Mutating a nanobody against an Actinomyces DUF6318 protein

The site on this DUF6318 domain-containing protein from Actinomyces posed a problem of mixed chemistry. Its strands and flanking loops carried many acidic side chains, interspersed with tyrosines, aliphatic groups and a few basic residues. A binder had to cover the nonpolar surface while leaving the charged groups either in water or paired with a polar partner.

Target sequence: MDEQTPEGAIATAEYLLSLIPYISATGDLSLWQEHTEDSGCVFCQSVTDNTNSLHAQGGWEEIWNTNVTQSGYADPEQGYHYSRVDLVFDHDAVYRYDGSGSDPQVYEAQTQKMMTFALIYRDGQWLLGEAEVYEEDQ

Starting nanobody sequence: QVQLQESGGGLVQAGGSLRLSCAASGSNFSTYPVGWYRQAPGKEREFVAAIFLADITRYADSVKGRFTISRDNAKNTVYLQMNSLKPEDTAVYYCAVRGIRKLEQDYWGQGTQVTVSS

Residues were numbered sequentially along each chain, not by an antibody scheme. All structures were computed, and each effect on binding was a judgment from the predicted interface rather than a measurement. Each round mutated the baseline, meaning the best design up to that point.

In round 1, R98W and K102H together were predicted to leave the binder about as sticky toward the target as before. In binder CDR3, Arg98 had only grazed target Arg84, whereas Trp98 hydrogen-bonded to it through the backbone and packed against target Tyr134. His102 kept the lysine's contact with target Val42. Neighboring binder residues Ile100 and Arg101 lost some packing, which may have offset the new contacts. Neither mutation was kept.

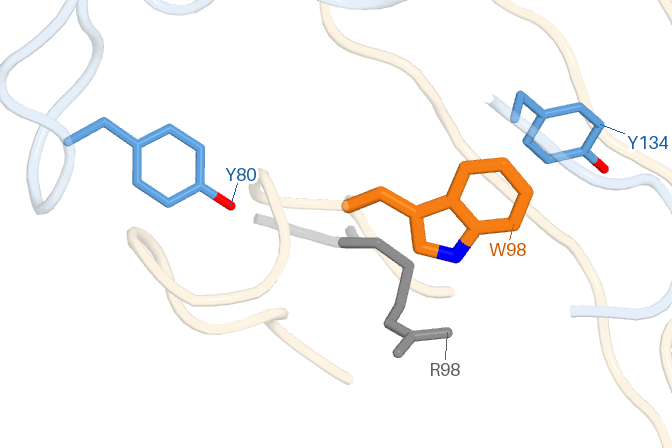
R98W is shown with target Tyr80 and Tyr134, with the old side chain in gray, the new one in orange and target residues in blue. Each close-up shows one of several predicted models, with close polar atoms joined by dashes; the text follows the consensus of the predictions, so the two can differ.

With F29L in place in round 2, the target was predicted to be engaged better than by the baseline. Neither phenylalanine nor leucine at this CDR1 position touched the target consistently, but nearby binder Thr31 gained contact with target Ala74. The effect was presumably indirect, perhaps through the way the loop settled. F29L was carried forward.

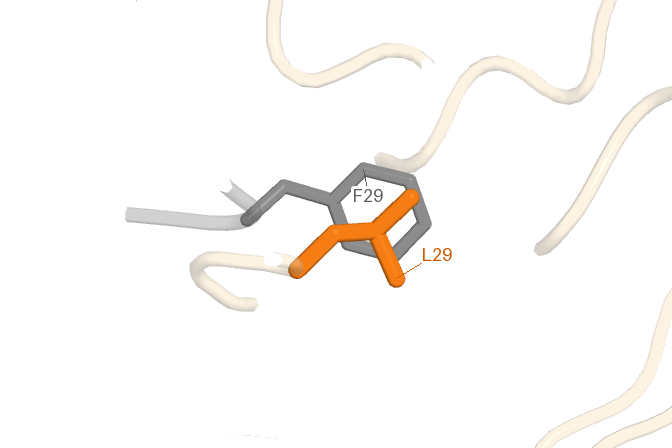
F29L is shown with no target residue close enough to be drawn.

Round 3 flagged A54G and E104G for a large predicted gain in affinity. In CDR2, position 54 stayed marginal, brushing target Gln70 instead of Ser71. In CDR3, Gly104 gave up the glutamate's salt bridge with target Arg84. CDR1 contacts also rearranged: binder Tyr32 moved from target Glu77 to Arg84, Pro33 moved from target Arg84 to Met114 and Tyr134, and Thr31 left target Ala74. Removing a negative charge near an acidic surface may have outweighed the lost salt bridge, but neither mutation was tested alone. Both entered the baseline.

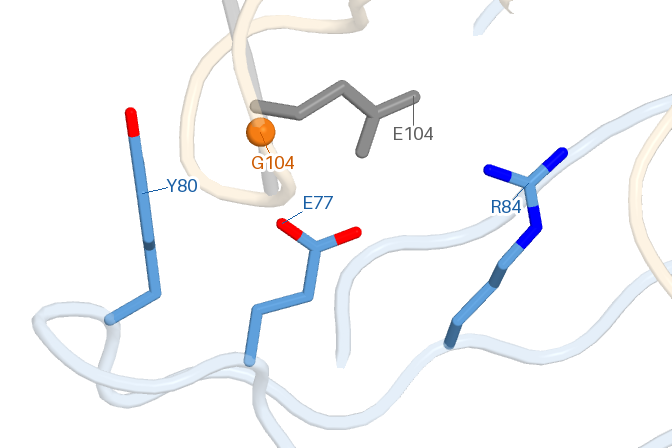
E104G is shown with target Glu77, Tyr80 and Arg84.

The combined effect of G54S and I100L in round 4 was to lower predicted affinity. Binder Ser54 gained a hydrogen bond to the backbone of target Ser71, and Leu100 added target Glu130 to the isoleucine's contacts with Thr116 and Glu132. However, binder Leu53 lost its packing against target Gln70 and Val88, suggesting a less favorable seating of CDR2. The cost could not be assigned to either mutation, and both were dropped.

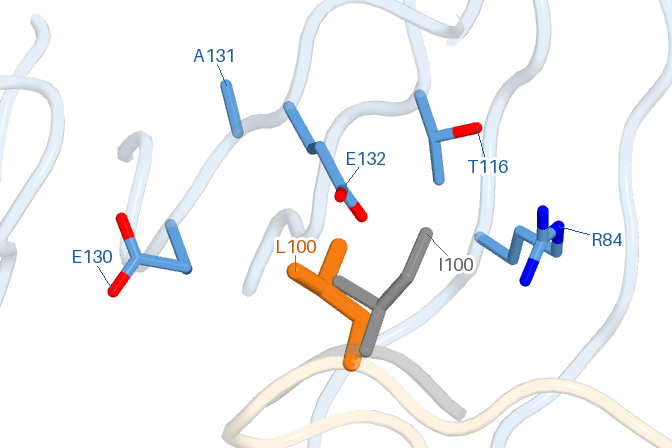
I100L is shown with target Arg84, Thr116, Glu130, Ala131 and Glu132.

In round 5, R58Y made the modelled binder less sticky toward the target. Like the arginine, this CDR2 tyrosine hydrogen-bonded to the backbone of target Gln112 and lay against Glu136. Elsewhere, binder Pro33 lost contact with target Tyr134, and binder Leu53 with target Asp86. Losing a positive charge beside Glu136 may also have mattered. Arg58 was retained.

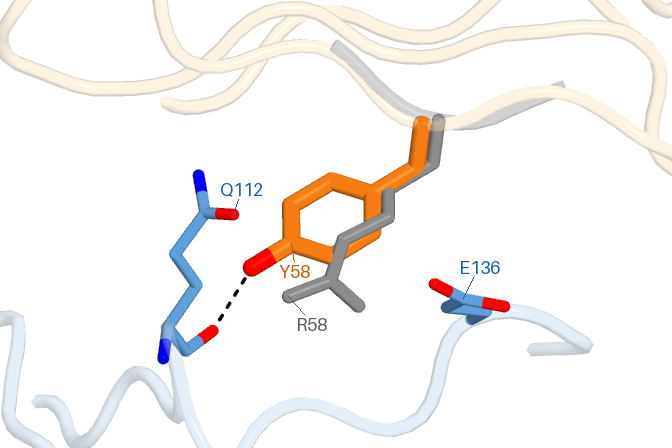
R58Y is shown with target Gln112 and Glu136.

With K102G in round 6, predicted engagement of the target was far worse than with the baseline. Binder Lys102 had formed a salt bridge with target Glu37, hydrogen-bonded to the backbones of Gly40 and Gly129, and packed against Tyr82. Glycine made no lasting contact, the binder shifted on the target, and binder Arg101 lost its own bond to Gly40. The lysine appeared to anchor CDR3, its long chain delivering an ammonium group to a cluster of oxygen atoms. The mutation was discarded.

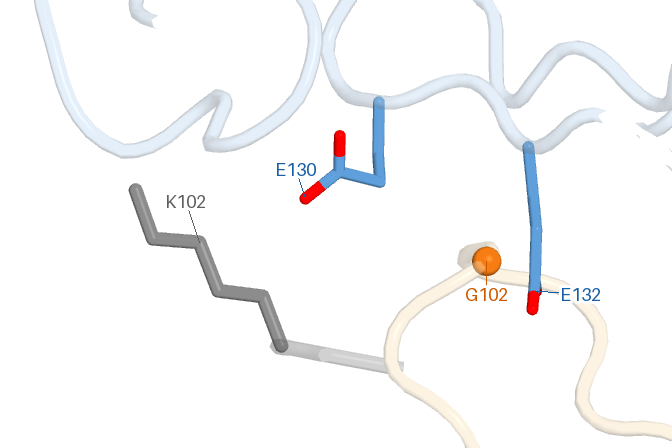
K102G is shown with target Glu130 and Glu132, with the old binder laid onto the new pose.

Round 7 marked G99S as making little difference to predicted affinity. This CDR3 position only skimmed the target, near Glu132 as glycine and near Arg84 as serine. Binder Ile100 gained packing against target Glu130 and Ala131, while binder Tyr32 lost its hydrogen bond to target Glu77, possibly an even exchange. The baseline stood.

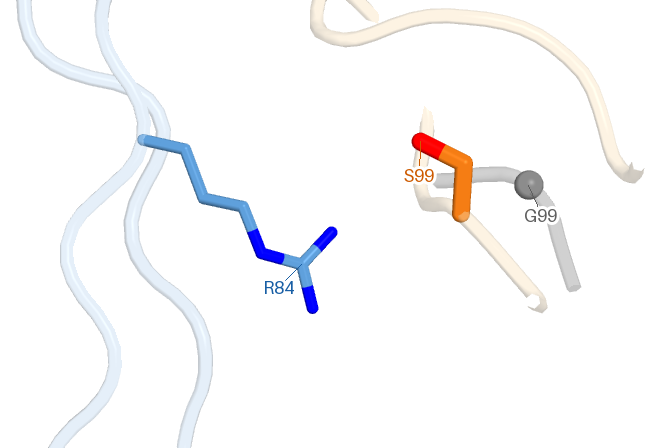
G99S is shown with target Arg84.

In round 8, K102S sharply lowered predicted affinity. The binder could not be placed on the target with confidence, so no new contacts could be described. Serine is polar but short and uncharged, and it probably could not replace the lysine's links to target Glu37, Gly40 and Gly129. This agreed with the glycine result, and Lys102 stayed.

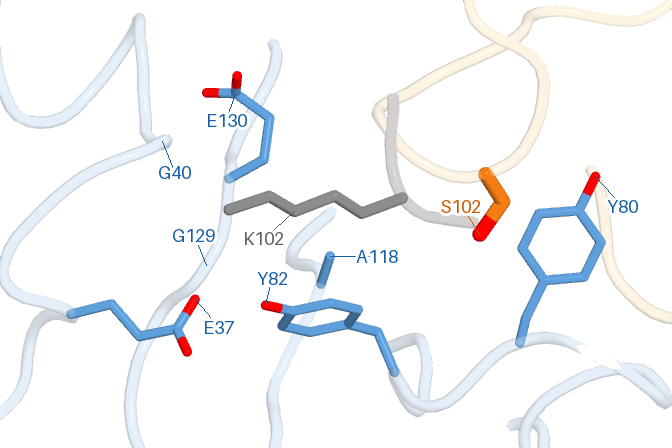
K102S is shown with target Glu37, Gly40, Tyr80, Tyr82, Ala118, Gly129 and Glu130.

In round 9, I56H and L103A were computed to render the binder less sticky. In CDR2, His56 kept the isoleucine's contact with target Gln112 but lost the one with Val88, a nonpolar partner better matched to an aliphatic side chain. In CDR3, Ala103 still touched target Tyr82, Arg84 and Ala118, though with less surface to offer than leucine. Binder Tyr32 also lost its hydrogen bond to target Glu77. Poorer hydrophobic packing at either position could have caused the decline, and neither mutation was kept.

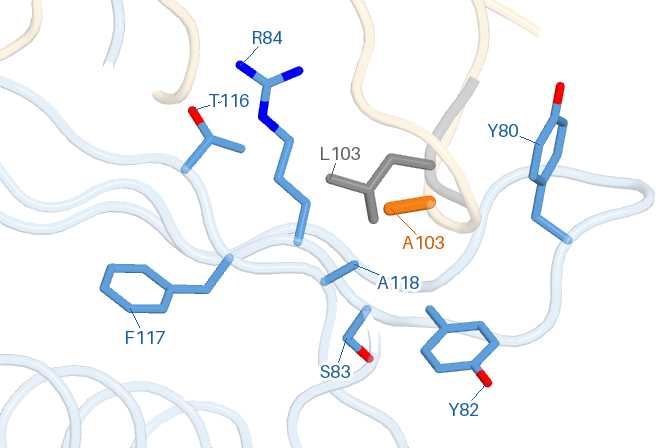
L103A is shown with target residues including Tyr82, Arg84 and Ala118.

With G104Y in round 10, the target was predicted to be engaged about as well as by the baseline. Binder Gly104 had scarcely reached target Glu77 and Tyr80, whereas tyrosine rested against Glu77 and Arg84, and binder Thr31 gained a hydrogen bond to Arg84. The position seemed to accommodate a large neutral side chain without profiting from it. Gly104 remained.

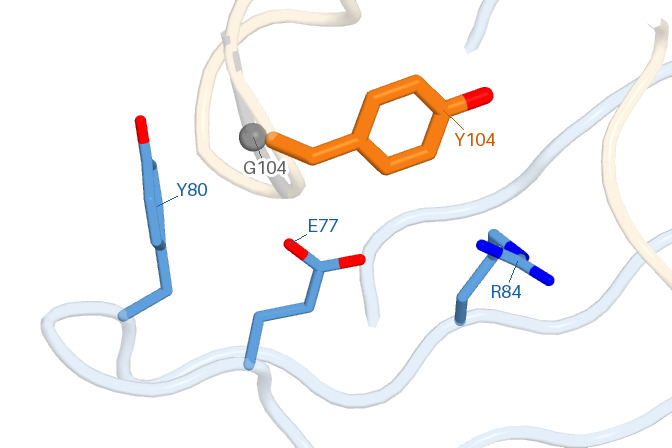
G104Y is shown with target Glu77, Tyr80 and Arg84.

Round 11 flagged P33L and R58P for a large predicted loss of affinity. In CDR1, Leu33 kept the proline's contact with target Tyr134 but not Met114. Binder Pro58 still touched target Glu136, but lacked the arginine's charge and its hydrogen bond to the Gln112 backbone. Binder Leu53 also lost target Val88, and binder Tyr107 lost a hydrogen bond to target Glu77. Proline may have distorted the end of CDR2, although the two effects were not separated. Both mutations were dropped.

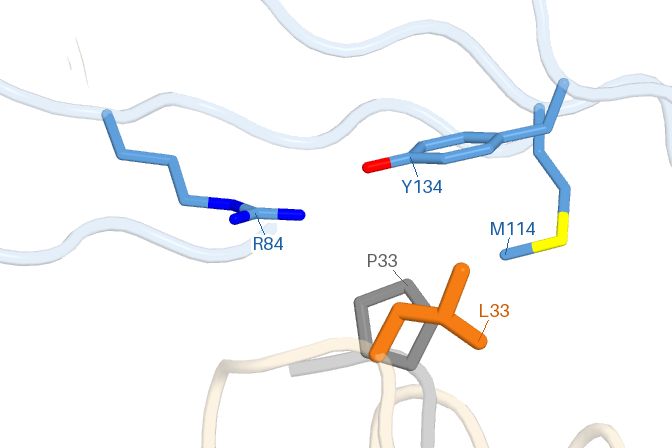
P33L is shown with target Arg84, Met114 and Tyr134.

In round 12, Y32H left predicted affinity essentially unchanged. Histidine in CDR1 preserved the tyrosine's packing against target Arg84 but not its hydrogen bond to Glu77, suggesting that this bond contributed little. The baseline kept Tyr32.

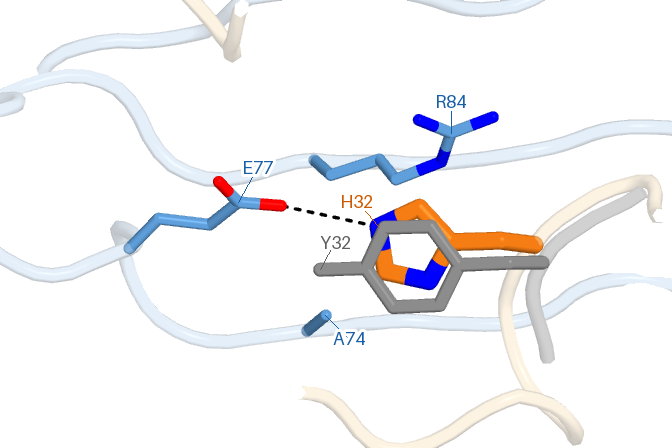
Y32H is shown with target Ala74, Glu77 and Arg84.

In round 13, R58H was predicted to make the binder less sticky toward the target. His58 stayed against target Glu136 but lost the hydrogen bond to the Gln112 backbone, and binder Leu53 lost contact with target Gly72. Histidine is shorter than arginine and mostly neutral, so this result, like that for tyrosine, was consistent with a preference for a long cationic side chain. The mutation was not adopted.

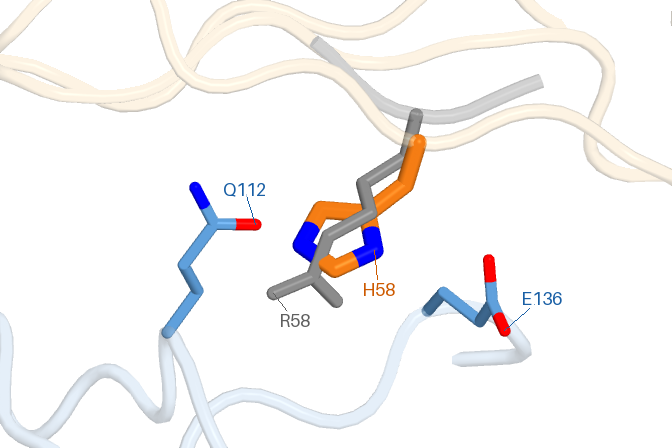
R58H is shown with target Gln112 and Glu136.

With L53T in place in round 14, modelled engagement of the target was better than with the baseline. Binder Leu53 had only packed, against target Gln70, Ser71, Gly72, Asp86 and Val88. Threonine lay along target Gly72, Tyr73 and Ala74, hydrogen-bonded to the Gly72 backbone, and bonded to Asp86 through both its side chain and its backbone. A small hydroxyl-bearing residue probably satisfied polar groups that leucine had merely covered. CDR1 also readjusted, with Tyr32 packing against target Glu77 instead of Arg84, and Pro33 against Arg84 instead of Met114. L53T joined the baseline.

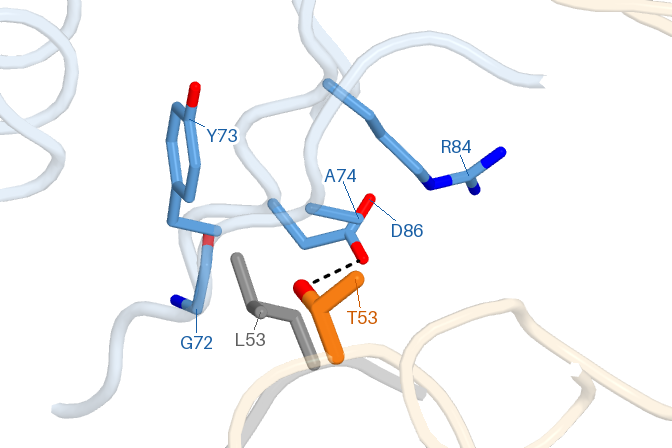
L53T is shown with target Gly72, Tyr73, Ala74, Arg84 and Asp86, with the old binder laid onto the new pose.

Round 15 marked R58K as roughly neutral for predicted affinity. Binder Lys58 kept the hydrogen bond to the backbone of target Gln112 and packed against Met114 instead of Tyr134. Because tyrosine had also kept that bond yet fared worse, albeit on an earlier baseline, positive charge seemed the likelier distinction. Arg58 stayed in place.

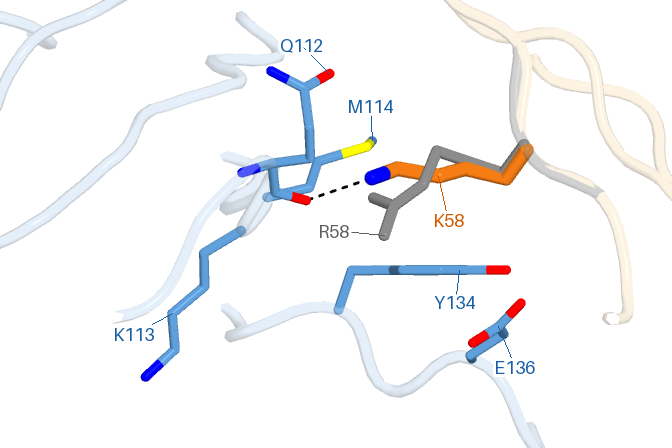
R58K is shown with target Gln112, Lys113, Met114, Tyr134 and Glu136.

In round 16, G26N kept computed affinity about level. Both glycine and asparagine at this CDR1 position only brushed target Gln78, and binder Thr31 lost a contact with target Ala74 at no evident cost. The position was probably too peripheral to matter much, and the mutation was not kept.

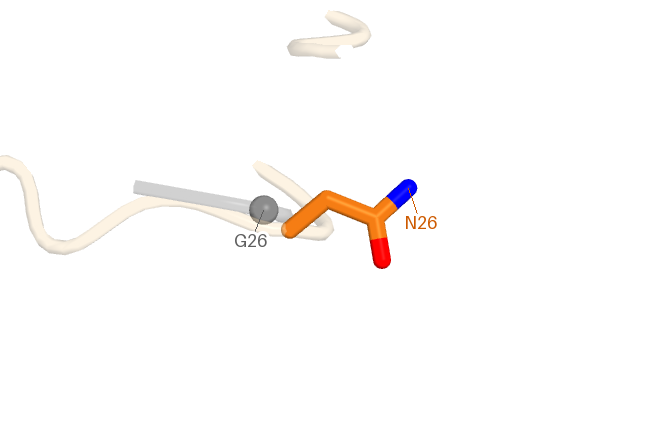
G26N is shown with no target residue close enough to be drawn.

The best design carried F29L, L53T, A54G and E104G. Its interface was modelled with confidence, and it was predicted to bind far better than the starting nanobody.

Final sequence: QVQLQESGGGLVQAGGSLRLSCAASGSNLSTYPVGWYRQAPGKEREFVAAIFTGDITRYADSVKGRFTISRDNAKNTVYLQMNSLKPEDTAVYYCAVRGIRKLGQDYWGQGTQVTVSS

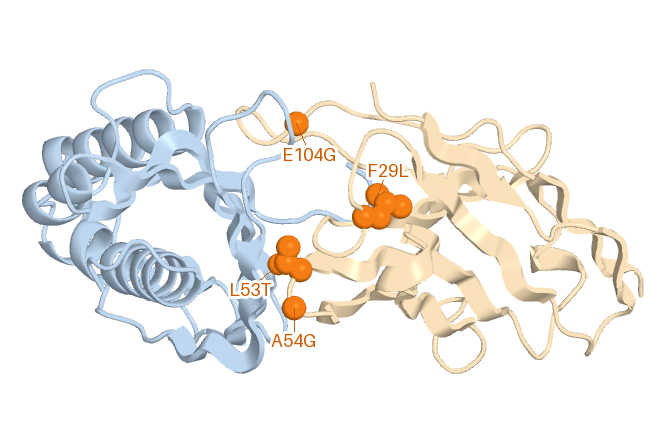
The final complex is shown with the target in pale blue, the binder in pale orange and the side chains that differ from the start as orange spheres.

Overall, the predictions favored a binder that met this acidic site with long, positively charged side chains. The clearest case was binder Lys102, which reached target Glu37 and the backbones of Gly40 and Gly129. Position 58 favored arginine or lysine near target Gln112, and binder Arg101, though never mutated, formed a salt bridge with target Glu130. At position 53, threonine was preferred to leucine, apparently for its hydrogen bonds to target Gly72 and Asp86.

Nonpolar packing surrounded these polar contacts: binder Phe52 lay against target Met114 and Tyr134, Ile56 against Val88, Ile100 against Thr116, and Leu103 against Tyr82 and Ala118. Evidence for these preferences was weaker, since Phe52 was untested and the others changed only in paired mutations. The predictions also favored leucine at binder position 29 and the combination of glycine at 54 with an uncharged residue at 104. They argued against shortening Lys102, placing a neutral residue at 58, or assuming that an added contact would by itself improve binding.